Shaping a nanobody to a Fibrobacter YARHG domain

The target, a YARHG domain-containing protein from Fibrobacter, presents a largely helical site where aromatic and aliphatic side chains lie among acidic ones. A binder must cover the oily part without burying charges that have no partner. All structures and binding effects described here are inferred by computation, not observed.

Target sequence: MLEKLSTVELSYEDLKSYSKDEKRILRNAIFAKHGYIFKSEDLKNYFGQFAWYAPKYSDINDQLNPIEKRNVGVLKILEE

Starting nanobody: QVQLQESGGGLVAAGGSLRLSCAASGNTISFYLMGWYRQAPGKERELVASIASDGTTKYADSVKGRFTISRDNAKNTVYLAMASLKPEDTAVYYCAAQPILLALSRRLPAEAFNYWGQGTQVTVSS

Folding the sequences together gives this model.
Amino acid sequence: MLEKLSTVELSYEDLKSYSKDEKRILRNAIFAKHGYIFKSEDLKNYFGQFAWYAPKYSDINDQLNPIEKRNVGVLKILEE
Amino acid sequence: QVQLQESGGGLVAAGGSLRLSCAASGNTISFYLMGWYRQAPGKERELVASIASDGTTKYADSVKGRFTISRDNAKNTVYLAMASLKPEDTAVYYCAAQPILLALSRRLPAEAFNYWGQGTQVTVSS
């Protein structure tokens, strides 16, 4: 899944079945891959458990590829 | 990181019921696949039940129809309701958690869990 978030346009049908918090984790995993420094304690604690997470940047929007931007947008809409 | 603490174990007669609780802290259980494992003396630790963030459950064949896993996200707690208890259910019961990213992205066939509670003893007398 982590690779697919950056390489595959994920379908609304596949993503719709996840819970609100699962969608929030998937969306923020894209940010975590790019070294985003989370402000919320639950995301900090959650992503901090992974050895691959290296917080470096306060803004990573210029680092997202077109697939990632699309997937972030879809997940954000579906989290409502 | 998540910390897990079980409670509700004890001595119960065969045919009886118990409800185990697993209180979580450090993060929300909604970010994790949650499960109950048990280990009887001289045996390997075995999966009893699991519950995914979407509410999907799995059960070992030996407990199906008798045990129910559930969760309360508001209390950050997972439960195992055990009914029709048998002496062979005697074991230490462990709460366990696996991050959803690991469960989803690796498609692991085993219910391998990264975080464990200390365990609670359940003893079923004949």

Residues are numbered sequentially along each chain, without an antibody numbering scheme. The nanobody approaches mainly through its loops CDR1 and CDR3, which meet around the target's Tyr46. Every change is made in the nanobody, and each mutant is built on and compared with the template, the best design so far.

1. Serine 30 (CDR1) goes to alanine, serine 53 (CDR2) to aspartate and serine 105 (CDR3) to leucine. Ser30 hydrogen-bonds to target Asp21, Ser53 grazes target Ser19 and Glu22, and Ser105 has no stable partner. The predicted interaction suffers greatly, and no reliable pose emerges. Alanine cannot keep the side-chain hydrogen bond, and Asp53 may be repelled by Glu22.

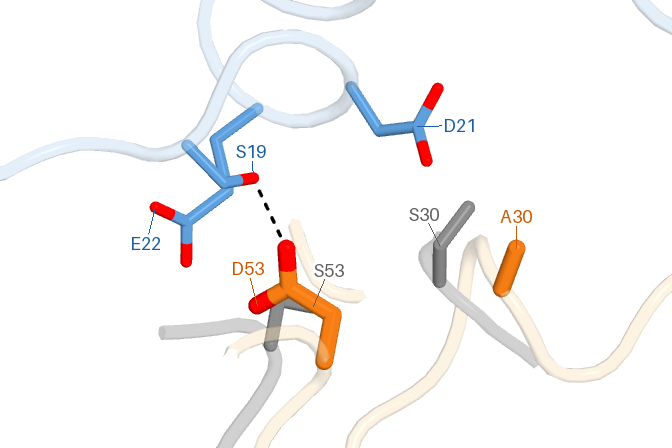
Serine 53 to aspartate and serine 30 to alanine near target Ser19, Asp21 and Glu22, with old side chains gray, new ones orange and target residues blue. Only one of the repeated predictions is pictured each time, with dashes for its possible hydrogen bonds; the description keeps to bonds found in a majority of the models.

2. Tyrosine 32 (CDR1) goes to glycine and proline 99 (CDR3) to asparagine. Tyr32 rests on target Tyr46 and hydrogen-bonds to Gln49, while Pro99 touches both and Phe50. Computed binding is far weaker, with no dependable placement of the nanobody. Losing both rings probably uncovers the aromatic patch and loosens the loops.

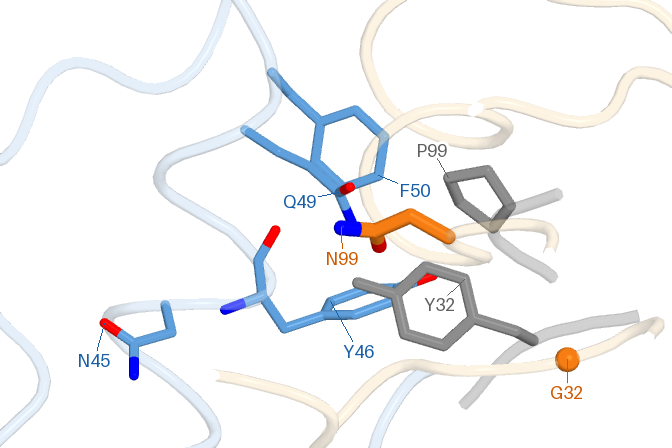
Proline 99 to asparagine and tyrosine 32 to glycine, overlaid on the template's pose beside target Tyr46, Gln49 and Phe50.

3. Aspartate 54 (CDR2) goes to serine and serine 105 to glutamate. Asp54 only brushes target Ser17, and Ser105 is unengaged. Set against the template, the mutant is predicted to be superior, and it becomes the template. Glu105 hydrogen-bonds to the backbone of target Met1 and Ser54 lies lightly against Ser19 and Glu22, although the binder's Leu101 leaves target Ile25. The new bond may help, as may removing negative charge near an acidic surface.

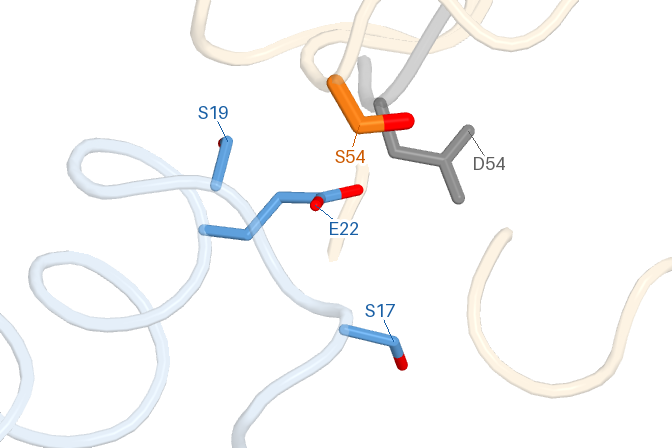
Aspartate 54 to serine near target Ser17, Ser19 and Glu22.

4. Leucine 33 (CDR1) goes to glycine, and in CDR3 leucine 102 goes to isoleucine and glutamate 111 to glycine. Only Leu102 has a steady target partner, Phe50. In the model, the mutant appears to bind less tightly. Ile102 still meets Phe50, but the binder's Ser53 loses a hydrogen bond to target Ser19. The glycines make no lasting contact and may leave the loops too flexible.

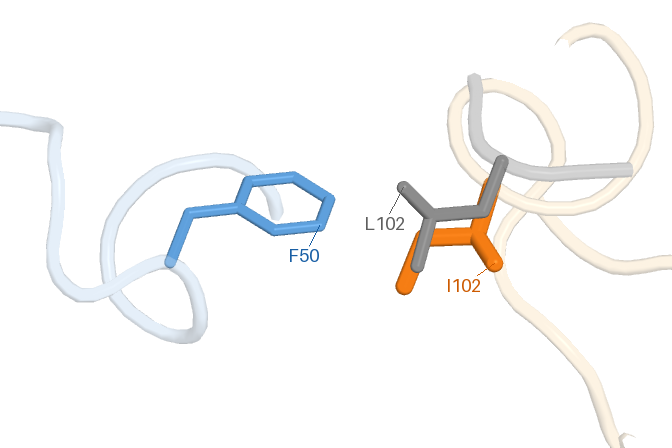
Leucine 102 to isoleucine beside target Phe50.

5. Serine 54 returns to aspartate, proline 99 goes to alanine and leucine 101 (CDR3) to isoleucine. Ser54 skims target Ser19 and Glu22, and Pro99 covers Tyr46, Gln49 and Phe50. Leu101 touches target Leu2, Ala29 and Phe50, with its backbone bonded to Tyr46. These changes are predicted to disfavor complex formation strongly. Asp54 settles on Ser19, but Ala99 loses Gln49, Ile101 loses Leu2 and Ala29, and the binder's Leu102 leaves Phe50. Branching nearer the backbone may keep isoleucine from filling leucine's space.

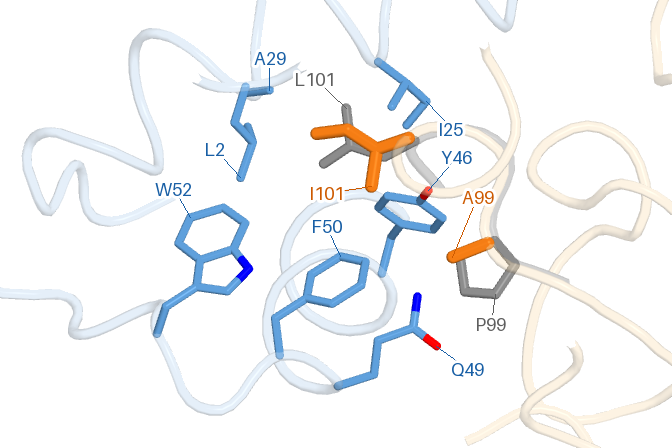
Leucine 101 to isoleucine and proline 99 to alanine among target Leu2, Ala29, Tyr46, Gln49 and Phe50.

6. Serine 54 goes to arginine and leucine 101 to isoleucine, from the same contacts as in mutant 5. The prediction is reduced binding. Arg54 lies against target Tyr18 and forms a salt bridge with Glu22, while Ile101 keeps Leu2 and Phe50 but again misses Ala29. An exposed salt bridge competes with water and may not repay poorer hydrophobic packing.

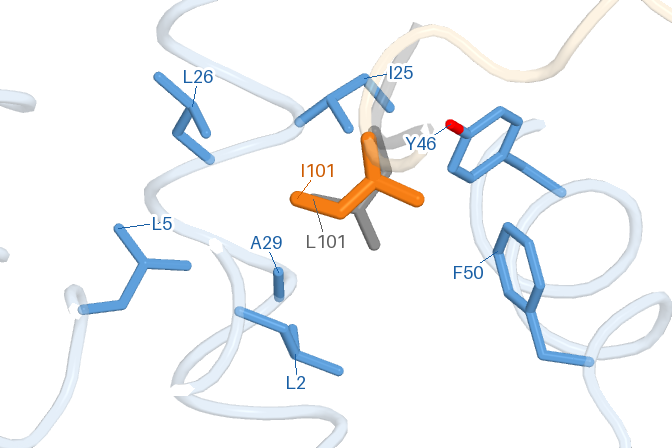
Leucine 101 to isoleucine near target Leu2, Ala29, Tyr46 and Phe50.

7. In CDR1, asparagine 27 goes to arginine and phenylalanine 31 to leucine. Asn27 hydrogen-bonds to the backbone of target Asp42, and Phe31 spans Asp21, Ile25, Asp42 and Tyr46. The modelled interaction suffers severely. Arg27 engages target Asn45 and its backbone instead, while Leu31 retains only Ile25 and Tyr46. Leucine probably covers too little of the surface that a flat ring spans.

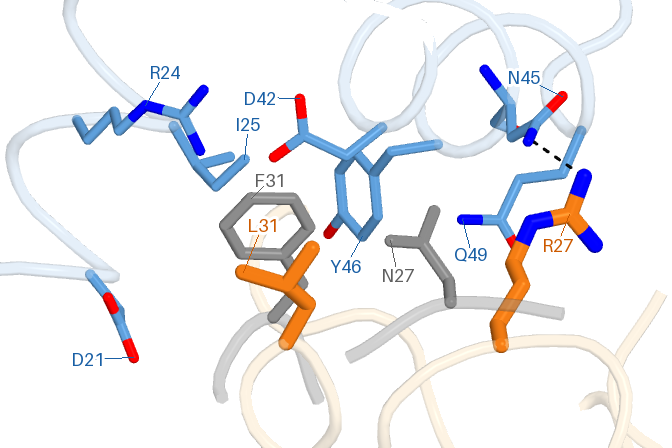
Phenylalanine 31 to leucine and asparagine 27 to arginine near target Asp21, Ile25, Asp42, Asn45 and Tyr46.

8. Glycine 26 (CDR1) goes to asparagine, leucine 102 to isoleucine and asparagine 114 (CDR3) to threonine. Gly26 grazes target Asn45, Leu102 rests on Phe50, and Asn114 has no regular partner. Computed binding is tighter, and this mutant becomes the template. The new side chains touch little, and Ile102 only brushes Phe50. Elsewhere, the binder's Asn27 now lies on target Asn45 and hydrogen-bonds to the Tyr46 backbone, and Leu101 regains Ile25, though Pro99 loses Gln49. The benefit may come indirectly from loop adjustment, with no single change identifiable as its source.

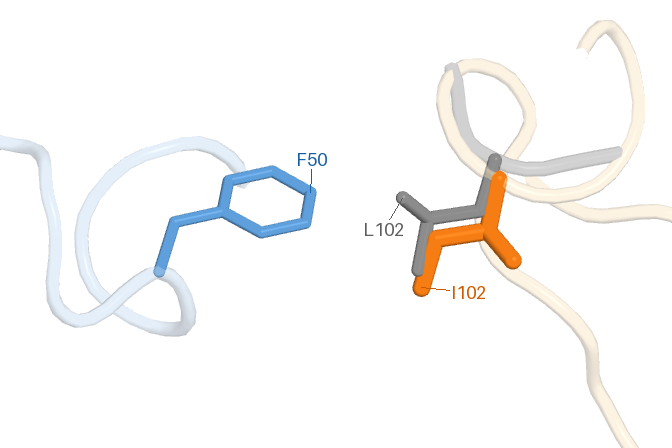
Leucine 102 to isoleucine next to target Phe50.

9. Phenylalanine 31 goes to aspartate and serine 54 to histidine. Phe31 now covers target Ile25, Asp42, Leu43 and Tyr46, while Ser54 skims Ser19. Predicted binding is far inferior to the template's, and no trustworthy pose is found. A carboxylate among hydrophobic residues and beside Asp42 is the likelier culprit, since it would face both dehydration and repulsion.

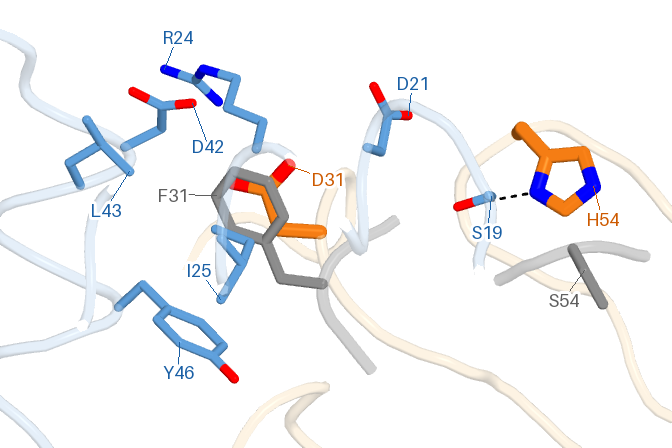
Phenylalanine 31 to aspartate and serine 54 to histidine near target Ser19, Ile25, Asp42, Leu43 and Tyr46.

10. In CDR3, proline 99 goes to leucine, isoleucine 100 to valine and leucine 104 to lysine. Pro99 touches target Tyr46 and Phe50, and Leu104 touches Tyr18 and Leu26. Ile100 lies on target Glu22 and Ile25, its backbone bonded to Tyr46. The mutant is expected to bind much less tightly. Leu99 adds Gln49, but Val100 loses its packing and hydrogen bond, Lys104 misses Leu26, and the binder's Asn27 releases target Asn45 and Tyr46. A shorter side chain and a charged one probably fit these oily surfaces poorly.

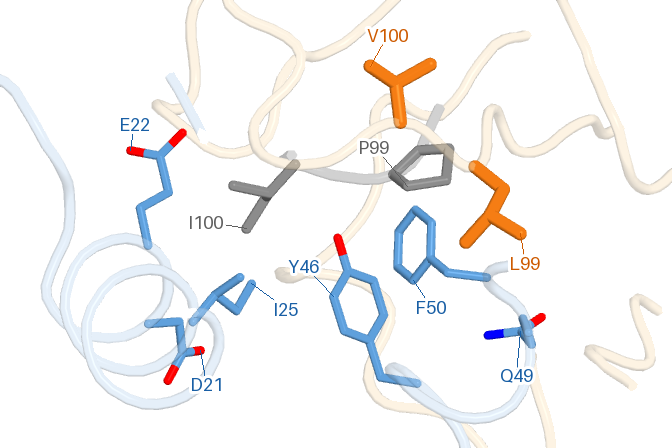
Proline 99 to leucine and isoleucine 100 to valine near target Glu22, Ile25, Tyr46, Gln49 and Phe50.

11. Tyrosine 32 goes to threonine, leucine 101 to phenylalanine and glutamate 105 to lysine. Tyr32 engages target Tyr46 and Gln49, Leu101 nestles among Ile25, Ala29, Tyr46, Phe47 and Phe50, and Glu105 bonds to the Met1 backbone. The changes seem, by computation, to disfavor the complex heavily, leaving its geometry uncertain. Threonine lacks tyrosine's reach, phenylalanine may overfill the pocket, and lysine cannot accept a hydrogen bond as glutamate does.

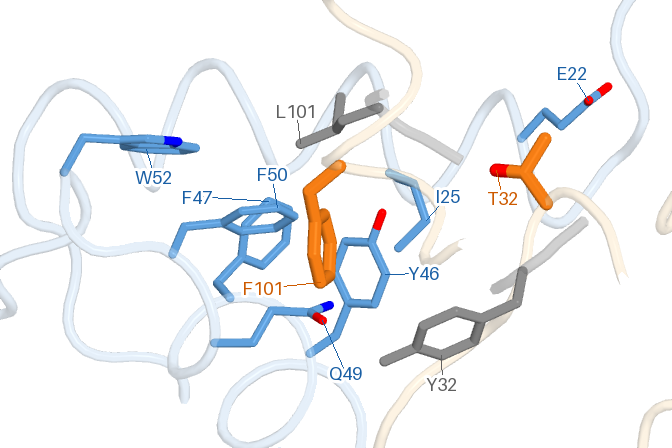
Leucine 101 to phenylalanine and tyrosine 32 to threonine, overlaid on the template's pose near target Ile25, Tyr46, Phe47, Gln49 and Phe50.

12. Serine 54 to aspartate, proline 99 to alanine and leucine 101 to isoleucine recur on the newer template. Here Ser54 grazes target Ser19, Pro99 touches Tyr46 and Phe50, and Leu101 occupies the pocket just described. The prediction is sharply reduced binding. Asp54 makes only glancing contact, and Ala99 keeps proline's partners. Ile101 retains Ile25 and its backbone bond and picks up Leu2, but loses its packing on Ala29, Tyr46, Phe47 and Phe50. This again suggests that shape matters, since the two isomers are similarly hydrophobic.

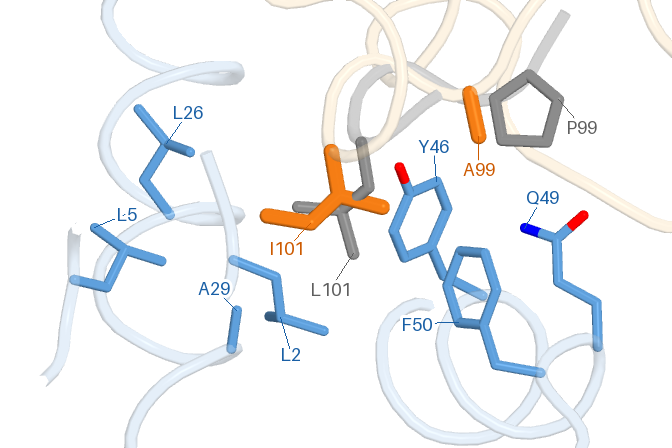
Leucine 101 to isoleucine and proline 99 to alanine beside target Leu2, Ala29, Tyr46 and Phe50.

13. Serine 53 goes to tyrosine and leucine 104 to valine. Ser53 hydrogen-bonds to target Ser19, and Leu104 rests on Tyr18 and Leu26. The computed interaction suffers badly. Tyr53 trades the hydrogen bond for contact with Glu22, and Val104 touches Met1 and Tyr18 but not Leu26. Tyrosine may be too bulky for its place and valine too short.

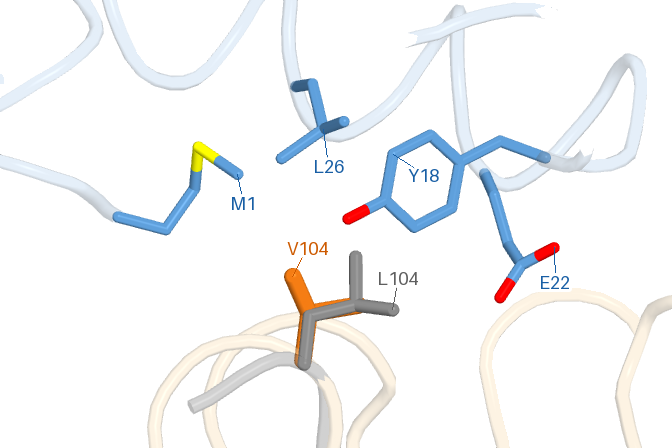
Leucine 104 to valine near target Met1, Tyr18 and Leu26.

14. Asparagine 26 goes to tyrosine, tyrosine 32 to arginine and serine 53 to tyrosine. Asn26 brushes target Asn45, Tyr32 engages Tyr46 and Gln49, and Ser53 bonds to Ser19. Computed binding is much weaker, and no convincing pose results. Flexible, charged arginine may be a poor substitute for the ring against Tyr46, though Tyr53 is also suspect after mutant 13.

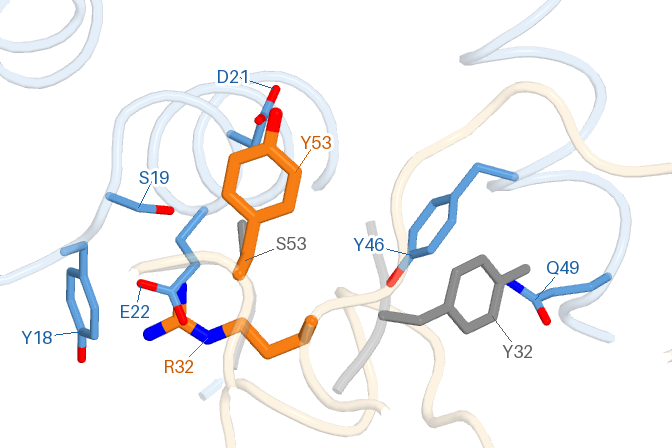
Tyrosine 32 to arginine and serine 53 to tyrosine, overlaid on the template's pose near target Ser19, Glu22, Tyr46 and Gln49.

15. Phenylalanine 31 goes to valine and tyrosine 115 (CDR3) to leucine. Phe31 covers target Ile25, Asp42, Leu43 and Tyr46, and Tyr115 lies against Gln49 and hydrogen-bonds to it. Beside the template, the mutant is predicted to be greatly inferior. Val31 gains Asp21 and a backbone bond to Tyr46 but gives up Asp42 and Leu43. Leu115, lacking a hydroxyl, scarcely reaches Gln49. Shifts in the binder's contacts at Asn27, Ser53 and Leu104 suggest that the smaller side chains unsettle the whole interface.

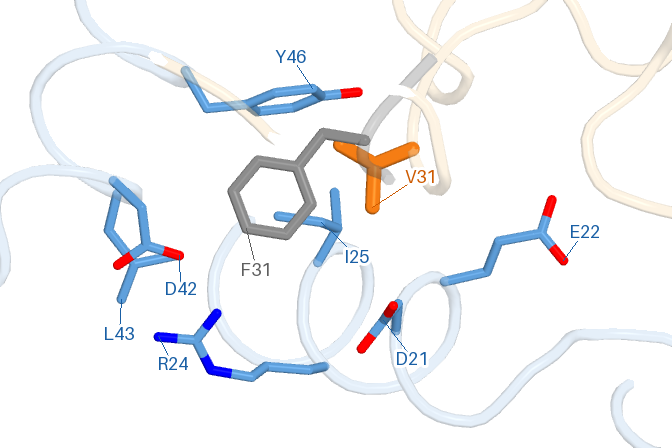
Phenylalanine 31 to valine among target Asp21, Ile25, Asp42, Leu43 and Tyr46.

16. Tyrosine 32 goes to histidine, serine 53 to arginine and glutamate 105 to threonine. The original residues hydrogen-bond to target Gln49, Ser19 and Met1 respectively, and Tyr32 also rests on Tyr46. In the model, the mutant appears to bind far less tightly and has no well-defined pose. Histidine and threonine may be too short to keep their bonds, and arginine too large.

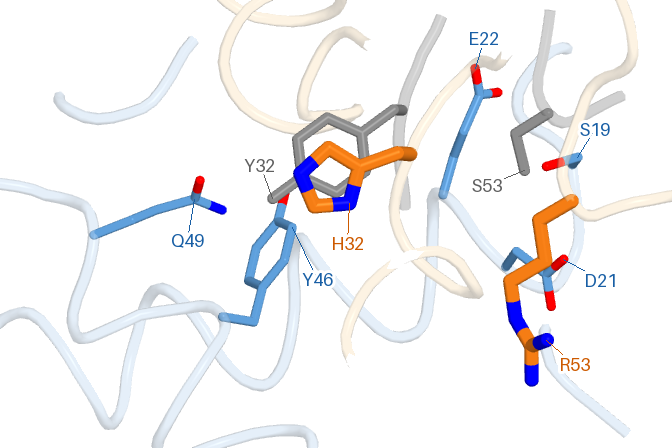
Tyrosine 32 to histidine and serine 53 to arginine near target Ser19, Glu22, Tyr46 and Gln49.

17. Serine 30 and leucine 101 both go to phenylalanine. Ser30 lies against target Asp21, and Leu101 sits between Ile25, Ala29 and the target's aromatic rings. The pair is predicted to disfavor complex formation strongly, and the nanobody cannot be placed with confidence. Crowding is plausible at either position, and Phe101 also appears in the poorly placed mutant 11.

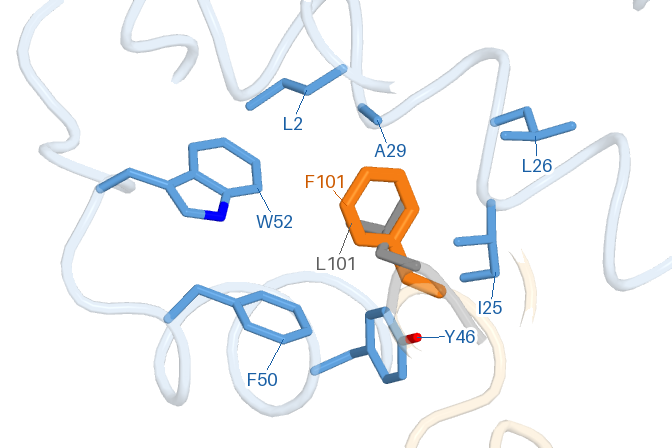
Leucine 101 to phenylalanine among target Ile25, Ala29, Tyr46 and Phe50.

The best design is mutant 8, which adds Asn26, Ile102 and Thr114 to the Ser54 and Glu105 of mutant 3. It is predicted to bind far better than the starting nanobody, although its modelled interface is only moderately certain.

Final nanobody: QVQLQESGGGLVAAGGSLRLSCAASNNTISFYLMGWYRQAPGKERELVASIASSGTTKYADSVKGRFTISRDNAKNTVYLAMASLKPEDTAVYYCAAQPILIALERRLPAEAFTYWGQGTQVTVSS

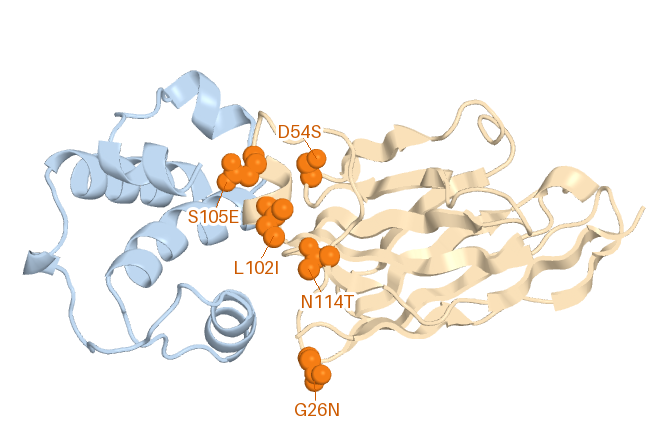
The final complex, with the target pale blue, the nanobody pale orange and side chains that differ from the start shown as orange spheres.

Because the changes come in groups, individual preferences remain inferences. The predictions favor a binder that surrounds the target's Tyr46, with phenylalanine at 31, tyrosine at 32 and proline at 99, and with the backbone of Ile100 and Leu101 hydrogen-bonded to it. They favor leucine at 101 for the pocket of target Ile25, Ala29, Phe47 and Phe50, isoleucine at 100 against Ile25, and leucine at 104 to reach Tyr18 and Leu26.

Around this core, they favor well-placed polar groups: the binder's Asn27 beside target Asn45 and Tyr46, Tyr32 and Tyr115 at Gln49, Glu105 at the Met1 backbone, and small serines at 30, 53 and 54 along the acidic edge. They disfavor replacing the aromatic rings, reshaping or enlarging Leu101, shortening Ile100 or Leu104, and adding bulk or negative charge near the target's Asp21, Glu22 and Asp42.